# A minibinder for a DUF2384 domain-containing protein

Our target is a DUF2384 domain-containing protein.

Target sequence: MSAVLDFQQFAQGLQAADRPLIAPERFAAAFHLRQQDLAELAHVHRATVSAAPANVKLQQFMRDTLRVLSAAMEINPDQAQAMYWYKNTPIPEFQHRTGEQLVSAGKTEAVISYLLSIASGSTG

Starting binder: SKAKVGFLEVFEKFLAQLAEEMKTMNEAQFDKRILEVYELFLDNVDHVIELRAGAGEDEAELERIQREVKAEAKRMYEAAKREHRRNKGQ

Computed backbone of the complex, before any changes:
């Protein structure tokens, strides 16, 4: 089964059934986050995660996370390893911040551009 | 339709939340932020439409709903930008 199909199924499992929203409780479980962790990363109150899933800052963080994970899988199609990298690996080019820290800081587009340039133009 | 209304209610909630944020934004900041939120909404709509098509719902009807939702969201997006400029000009 291809990495693209696996990621599509993973992302689909996080989607609310009848609304254009990512389900925060499913996202938190899949990314091994407590409710408080997700709230801090998305810059919302802890109660927002459970009570207000349509909060726009929360939705943006979750979508941005999925976009970065997808880009990381262009380099390493093993989703578990890509997720581990996203959460734990400091990136020297970004002052040793992790992908997770960079998404939380609003730097999603920079991280995606970096990852895609490595994937498409790798010299080793 | 009821499906279209349900989708657009989410976009209305996103825009209402931006109204609180815009009190501290200049025009360039607002333009960037509202574009991000608009694209977020469109992407989420695409995912729900794909999910429902995969579940066997009528694809022609889903394409019509998707098209109508995106058309109205575009009008709402443009209107929100105009309203922000008007309010900052007071």
């Amino acid at each position: 089964m291809s990495a693209v199909l696996d990621f599509q199924q993973f992302a689909q499992g996080l989607q609310a059934a009848d609304r254009p929203l990512i389900a925060p409780e499913r996202f938190a479980a899949a990314f091994h986050l407590r409710q408080q962790d997700l709230a801090e990363l998305a810059h919302v109150h802890r109660a927002t995660v459970s009570a207000a899933p349509a909060n726009v800052k929360l939705q943006q963080f979750m979508r941005d996370t999925l976009r970065v994970l997808s880009a990381a899988m262009e380099i390493n199609p093993d989703q578990a390893q890509a997720m581990y990298w996203y959460k734990n690996t400091p990136i020297p080019e970004f002052q040793h911040r992790t992908g997770e820290q960079l998404v939380s800081a609003g730097k999603t587009e920079a991280v995606i551009s970096y990852l895609l340039s490595i994937a498409s133009g790798s010299t080793g | 339709s009821k499906a279209k209304v349900g989708f657009l209610e989410v976009f209305e909630k996103f825009l209402a939340q931006l109204a609180e944020e815009m009190k501290t934004m200049n025009e360039a900041q607002f333009d960037k932020r509202i574009l991000e939120v608009y694209e977020l909404f469109l992407d989420n709509v695409d995912h729900v439409i794909e999910l429902r098509a995969g579940a066997g719902e009528d694809e022609a009807e889903l394409e019509r709903i998707q098209r109508e939702v995106k058309a109205e969201a575009k009008r709402m997006y443009e209107a929100a930008k105009r309203e922000h400029r008007r309010n900052k000009g007071q």

Every structure and every shift in binding here is a computational prediction, with no measurement to confirm it.

## Around the target's Pro20 loop

We begin with two binder mutations at once, p.Ala3Leu and p.His47Phe. Ala3, on helix 1, has no lasting contact with the target. His47, on helix 2, rests against the target's Gln15 and hydrogen-bonds to its Arg63. Predicted affinity decreases sharply, and the binder cannot be placed with confidence. Phenylalanine cannot make that hydrogen bond, but with both positions changed we cannot blame either. The start remains our baseline, the best design so far.

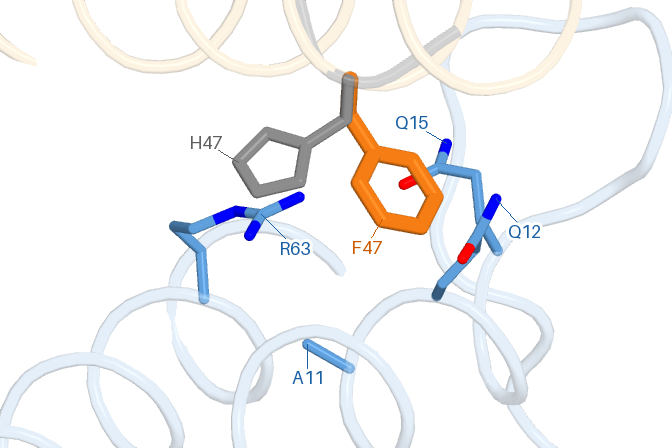
Binder mutation p.His47Phe is overlaid on the baseline pose, with the old side chain gray, the new one orange, and target Ala11, Gln12, Gln15 and Arg63 blue. In every panel, a dashed line is a polar contact in that particular model; the description keeps to bonds found in a majority of the models.

Next comes p.Val10Trp on helix 1, where valine sits against the target's Pro20 and Leu21. This variant is predicted to bind far worse and has no reliable pose. A bulky indole probably cannot fit where valine meets the loop.

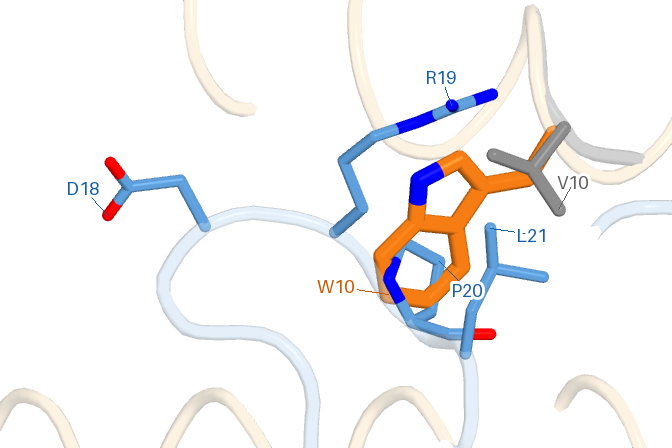
Here p.Val10Trp is overlaid on the baseline pose beside target Asp18, Arg19, Pro20 and Leu21.

One turn away, p.Phe7Ile replaces a binder ring that also lies against target Pro20. The predicted effect is strongly negative, with no convincing placement. Aromatic faces pair well with proline rings, and a branched aliphatic chain may be a poor substitute.

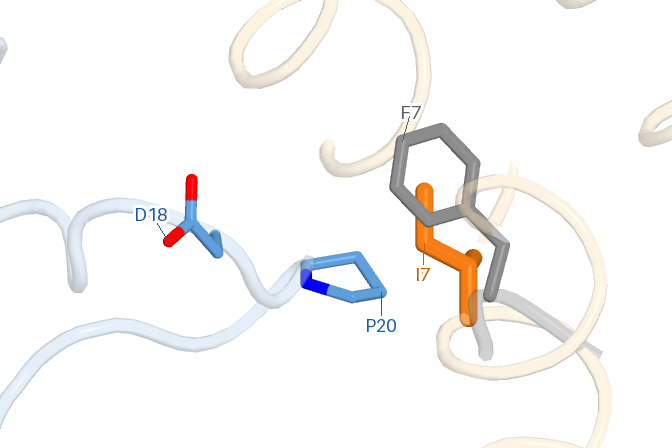
On the baseline pose, p.Phe7Ile appears with target Asp18 and Pro20.

What about the same exchange further along, p.Phe14Ile? This binder ring touches the target's Leu21, Ala54, Val56 and Gln59. The variant comes out far behind in the prediction, its pose uncertain. Isoleucine is plausibly too short to span the space between the target's loops and helix.

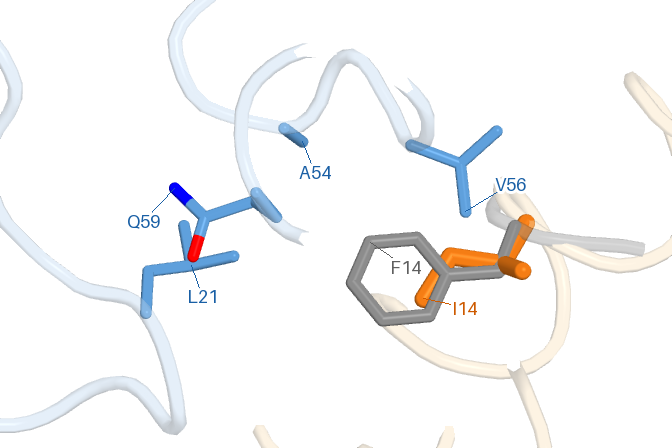
Target Leu21, Ala54, Val56 and Gln59 surround p.Phe14Ile, overlaid on the baseline pose.

On helix 2, p.Ile34Ala trims a binder residue that has no regular partner on the target. Predicted affinity increases, and Ala34 joins the baseline. Alanine has no such partner either, so the contacts do not explain the gain.

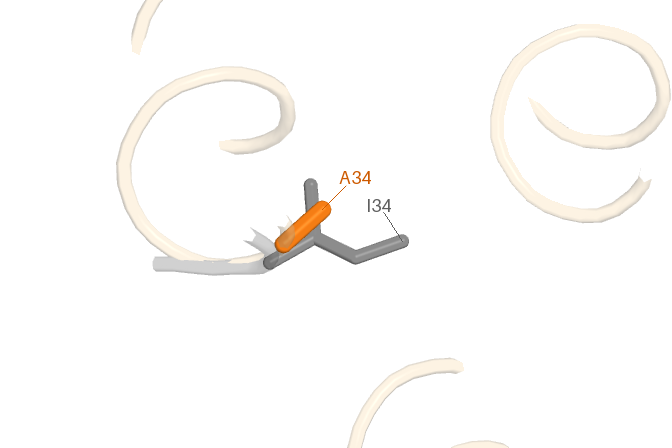
The site of p.Ile34Ala is shown, with no target residue near enough to draw.

With p.Phe7Arg we return to the binder ring on target Pro20. The design is predicted to bind much worse, and no dependable pose emerges. Arginine, like isoleucine, lacks an aromatic ring, which may be what this proline favors.

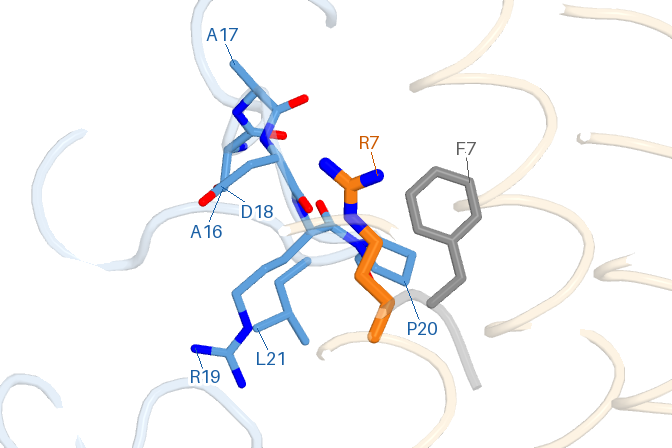
An overlay on the baseline pose shows p.Phe7Arg along target Ala16 through Leu21.

Now take p.Val10Tyr, again replacing the valine beside target Pro20 and Leu21. Predicted affinity decreases steeply, leaving the binder's position unresolved. Together with the tryptophan result, this suggests too little room for a large ring.

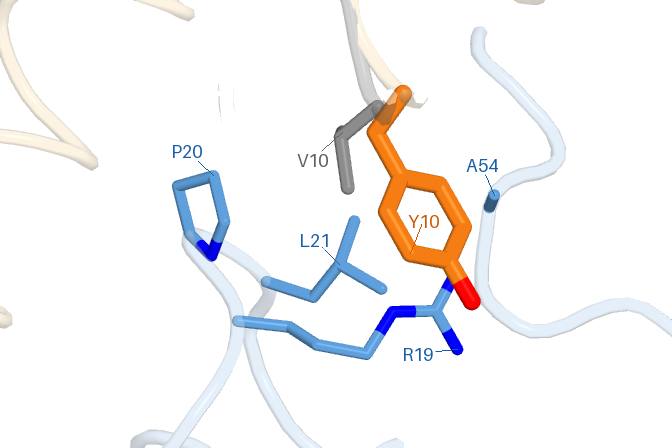
Here p.Val10Tyr is laid onto the baseline pose near target Arg19, Pro20, Leu21 and Ala54.

The following step pairs p.Phe7Trp, at the contact with target Pro20, with p.Phe14Val, at the patch around target Val56 and Gln59. The pair comes out well behind in the prediction, without a trustworthy pose. Valine may underfill its site, as isoleucine seemed to, but we cannot judge the tryptophan separately.

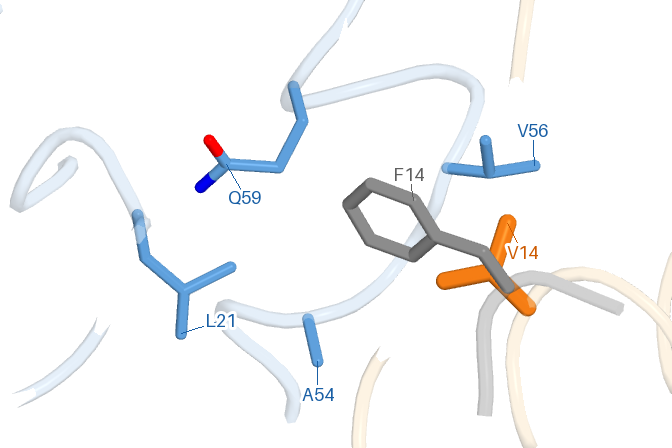
On the baseline pose, p.Phe14Val faces target Leu21, Ala54, Val56 and Gln59.

## The target's Gln60 helix and the interface rim

Consider p.Glu21Phe together with p.Leu40Asn. Binder Glu21 only grazes target Val56 and Lys57, while binder Leu40 lies across target Gln59, Gln60 and Arg63. The predicted effect is large and negative, and the complex has no clear arrangement. Leucine can cover the carbon stems of those polar residues, which asparagine probably does poorly, though either mutation could be responsible.

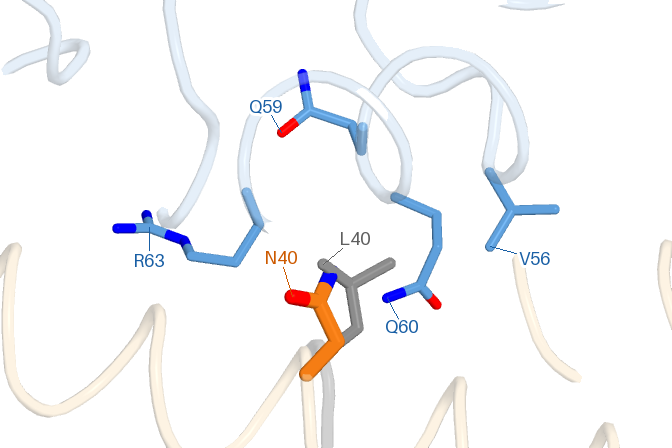
Target Val56, Gln59, Gln60 and Arg63 are drawn with p.Leu40Asn on the baseline pose.

Now p.Ala3Leu returns, this time with p.Met22Gly. Neither of the original helix 1 residues holds a consistent target contact. This design is predicted to bind better, so both mutations enter the baseline. Leu3 reaches target Asp18, Gly22 stays out of steady contact, and binder Val48 loses touch with target Pro20. The added packing may help, but this step cannot divide the credit.

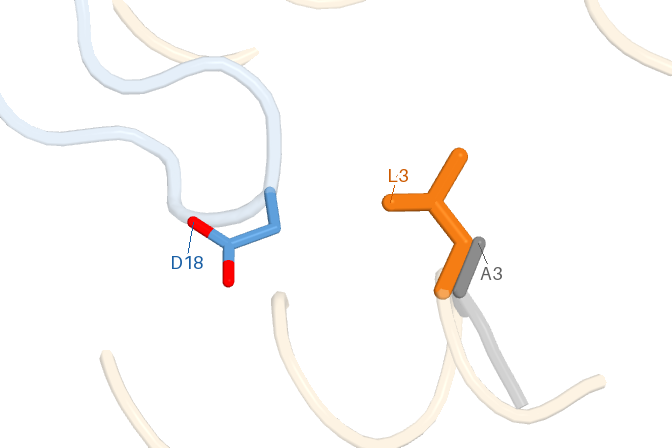
Binder mutation p.Ala3Leu is shown beside target Asp18.

Then we have a charge reversal on helix 2, p.Glu36Arg, where glutamate just brushes target Gln60. Predicted affinity decreases. The arginine forms salt bridges with target Asp64 and Glu109, yet it also approaches target Arg67. That repulsion, plus the cost of stripping water from charged groups, may outweigh the bridges.

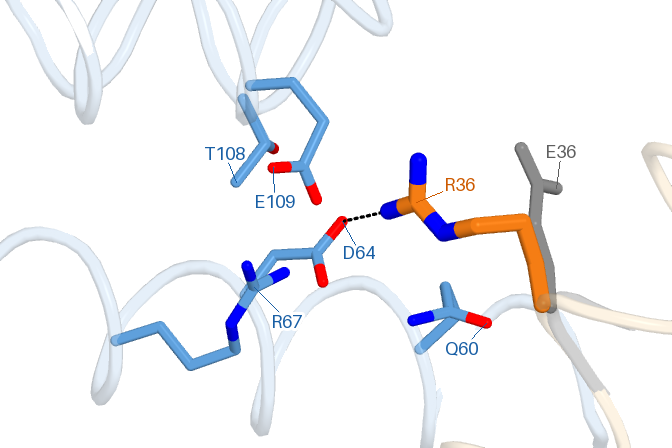
Around p.Glu36Arg are target Gln60, Asp64, Arg67, Thr108 and Glu109.

Near the binder's N terminus, p.Leu3Tyr replaces the leucine touching target Asp18. The variant comes out behind in the prediction. Tyrosine finds no stable partner, and although binder Arg33 gains a hydrogen bond to target Gln60, binder His47 and Leu51 let go of target Arg63 and Gln12, respectively. The stiffer ring may suit this edge less well and nudge the whole interface.

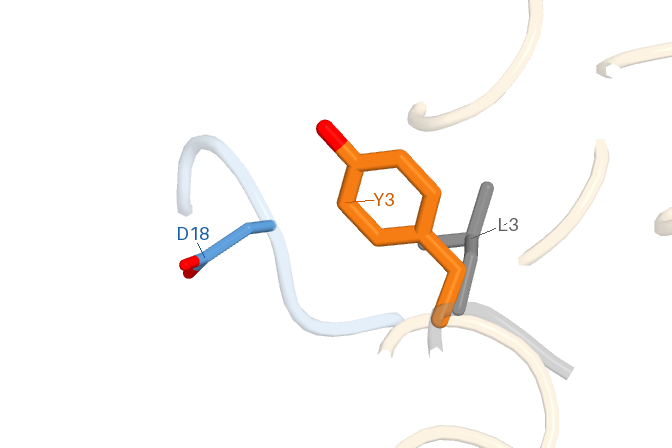
This view shows p.Leu3Tyr with target Asp18.

With p.Val48Ile we add a single carbon to a helix 2 residue resting on target Gln15. The predicted effect is negative. Isoleucine keeps that contact and reaches target Ala17 through Pro20, but binder Leu3 loses target Asp18, and binder Leu51 loses target Gln12 and Ala17. Extra bulk here seems to come at the expense of packing elsewhere.

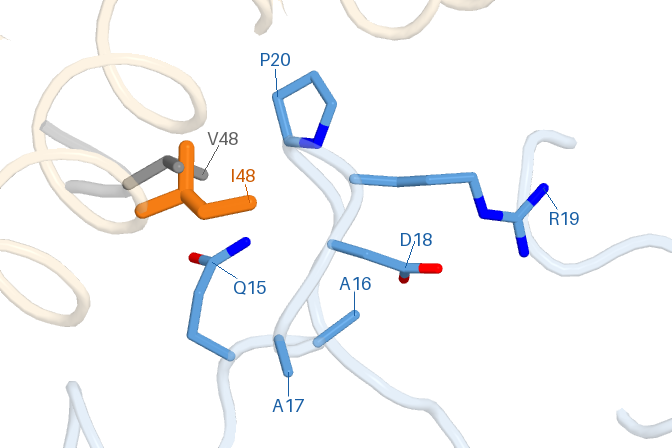
Target residues Gln15 through Pro20 appear next to p.Val48Ile.

Next, p.Arg33Tyr changes a helix 2 residue that skims target Val56, Lys57 and Gln60. The design is predicted to bind far worse. Tyrosine settles against target Val56, and binder Asp43 gains a salt bridge to target Arg63. However, binder Asn44 loses its hydrogen bond to that arginine, while binder Leu3 and Leu40 part from target Asp18 and Gln60, respectively. These losses may contribute, though they do not clearly explain so large a drop.

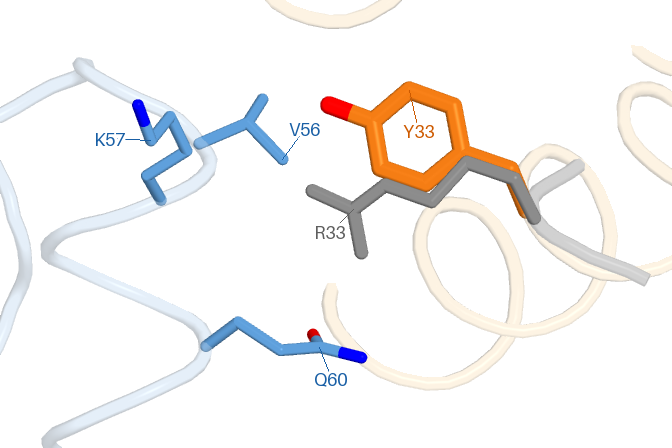
Here p.Arg33Tyr is drawn with target Val56, Lys57 and Gln60.

## The target's Arg19 and Arg63

Back on helix 1, we come to p.Lys13Glu. The lysine makes only glancing contact with target Ala54, and in the starting design it lies near target Arg19. Predicted affinity increases, and Glu13 is carried into the baseline. Glutamate forms a salt bridge with that arginine and leans on the alanine, so matching the target's charge is the likely benefit. The pose also shifts. Binder Leu3 moves from target Asp18 to Pro20, binder Leu40 reaches target Val56, and binder Asp43 pairs with target Arg63. Meanwhile, binder Phe14 and Phe41 release target Leu21 and Pro20, respectively.

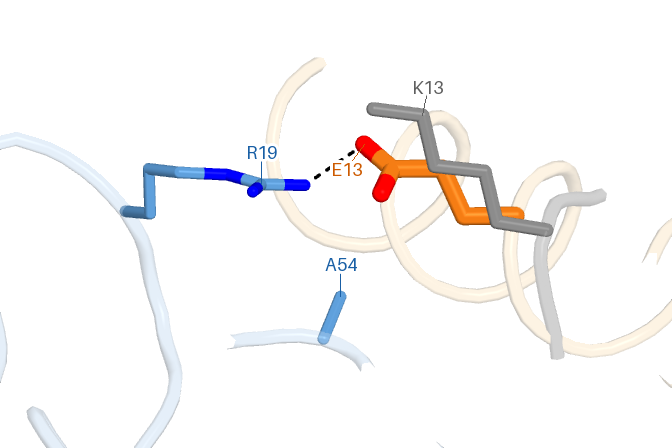
Binder mutation p.Lys13Glu appears with target Arg19 and Ala54.

What does p.His47Phe do alone? In this baseline, the histidine rests against target Arg63. Predicted affinity is essentially unchanged, so we keep His47. The new ring touches the target's own Phe7, along with its Ala11, Arg63 and Leu66, but wider contact brings no evident reward. Notice that Leu3 and Phe47, the pair from our first step, are now tolerated together, which suggests that the surrounding sequence matters.

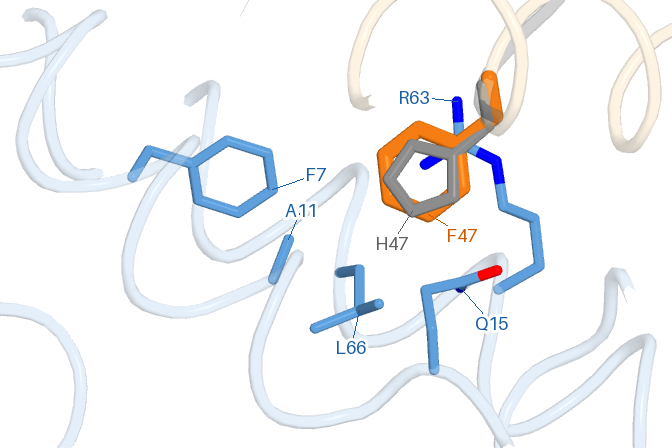
Target Phe7, Ala11, Gln15, Arg63 and Leu66 are shown around p.His47Phe.

One turn back along helix 2, p.Asp43Trp replaces an aspartate that lies against target Arg63 and forms a salt bridge with it. The variant comes out about level in the prediction, and the baseline stands. Tryptophan contacts target Ile22, Arg63 and Arg67. Elsewhere, binder Arg33 gains a hydrogen bond to target Gln60, and binder His47 leaves target Arg63. Broader packing may roughly repay the lost charge pair.

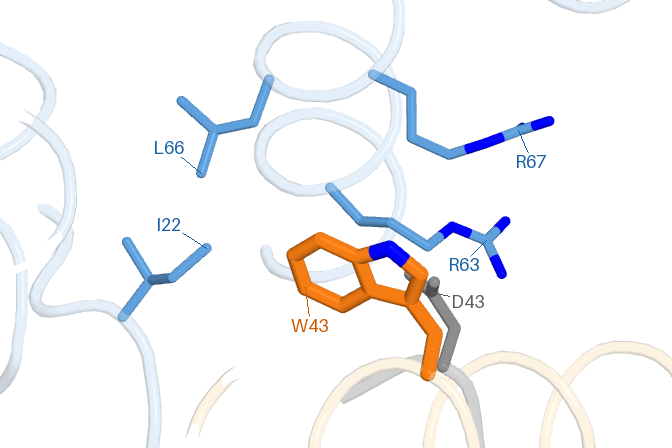
Here p.Asp43Trp sits among target Ile22, Arg63, Leu66 and Arg67.

## The whole interface

The best design in the series carries p.Ala3Leu, p.Lys13Glu, p.Met22Gly and p.Ile34Ala. It is predicted to bind far better than the start, and its interface is modelled with confidence.

Final binder: SKLKVGFLEVFEEFLAQLAEEGKTMNEAQFDKRALEVYELFLDNVDHVIELRAGAGEDEAELERIQREVKAEAKRMYEAAKREHRRNKGQ

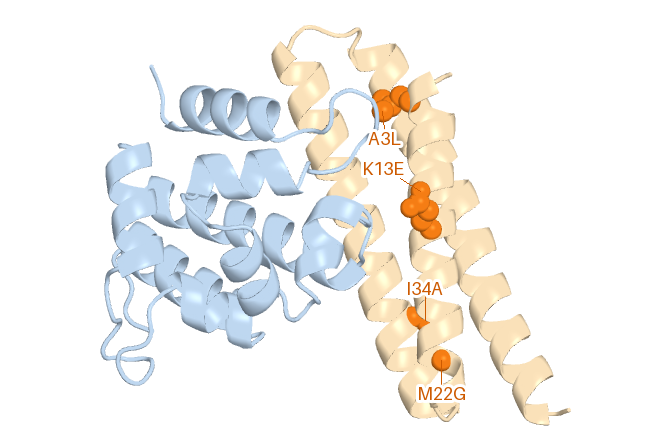
The whole complex shows the target in pale blue and the binder in pale orange, with orange spheres for side chains that differ from the start.

So what does this target want? Around its Pro20, the predictions favor closely fitted hydrophobic groups on the binder: leucine over tyrosine at position 3, phenylalanine at 7, and compact valines at 10 and 48. Around its Val56 and Gln59, they favor keeping binder Phe14 and probably Leu40. Binder Val37 and Leu51 add packing, and binder Gln17 and Asn44 hydrogen-bond to the target's backbone, though no step tests these four.

The predictions also favor glutamate at binder position 13, facing target Arg19. Near target Arg63 they are more permissive, accepting aspartate or tryptophan at binder position 43 and, in the final background, histidine or phenylalanine at 47. Binder Ala34 is favored for no visible reason, and Gly22 is tested only alongside Leu3.

On the binder, they argue against large rings at position 10, nonaromatic replacements at 7 or 14, tyrosine in place of Arg33, and arginine at 36, close to target Arg67. Throughout, they favor side chains that match the local space and charge over those that merely touch more of the target.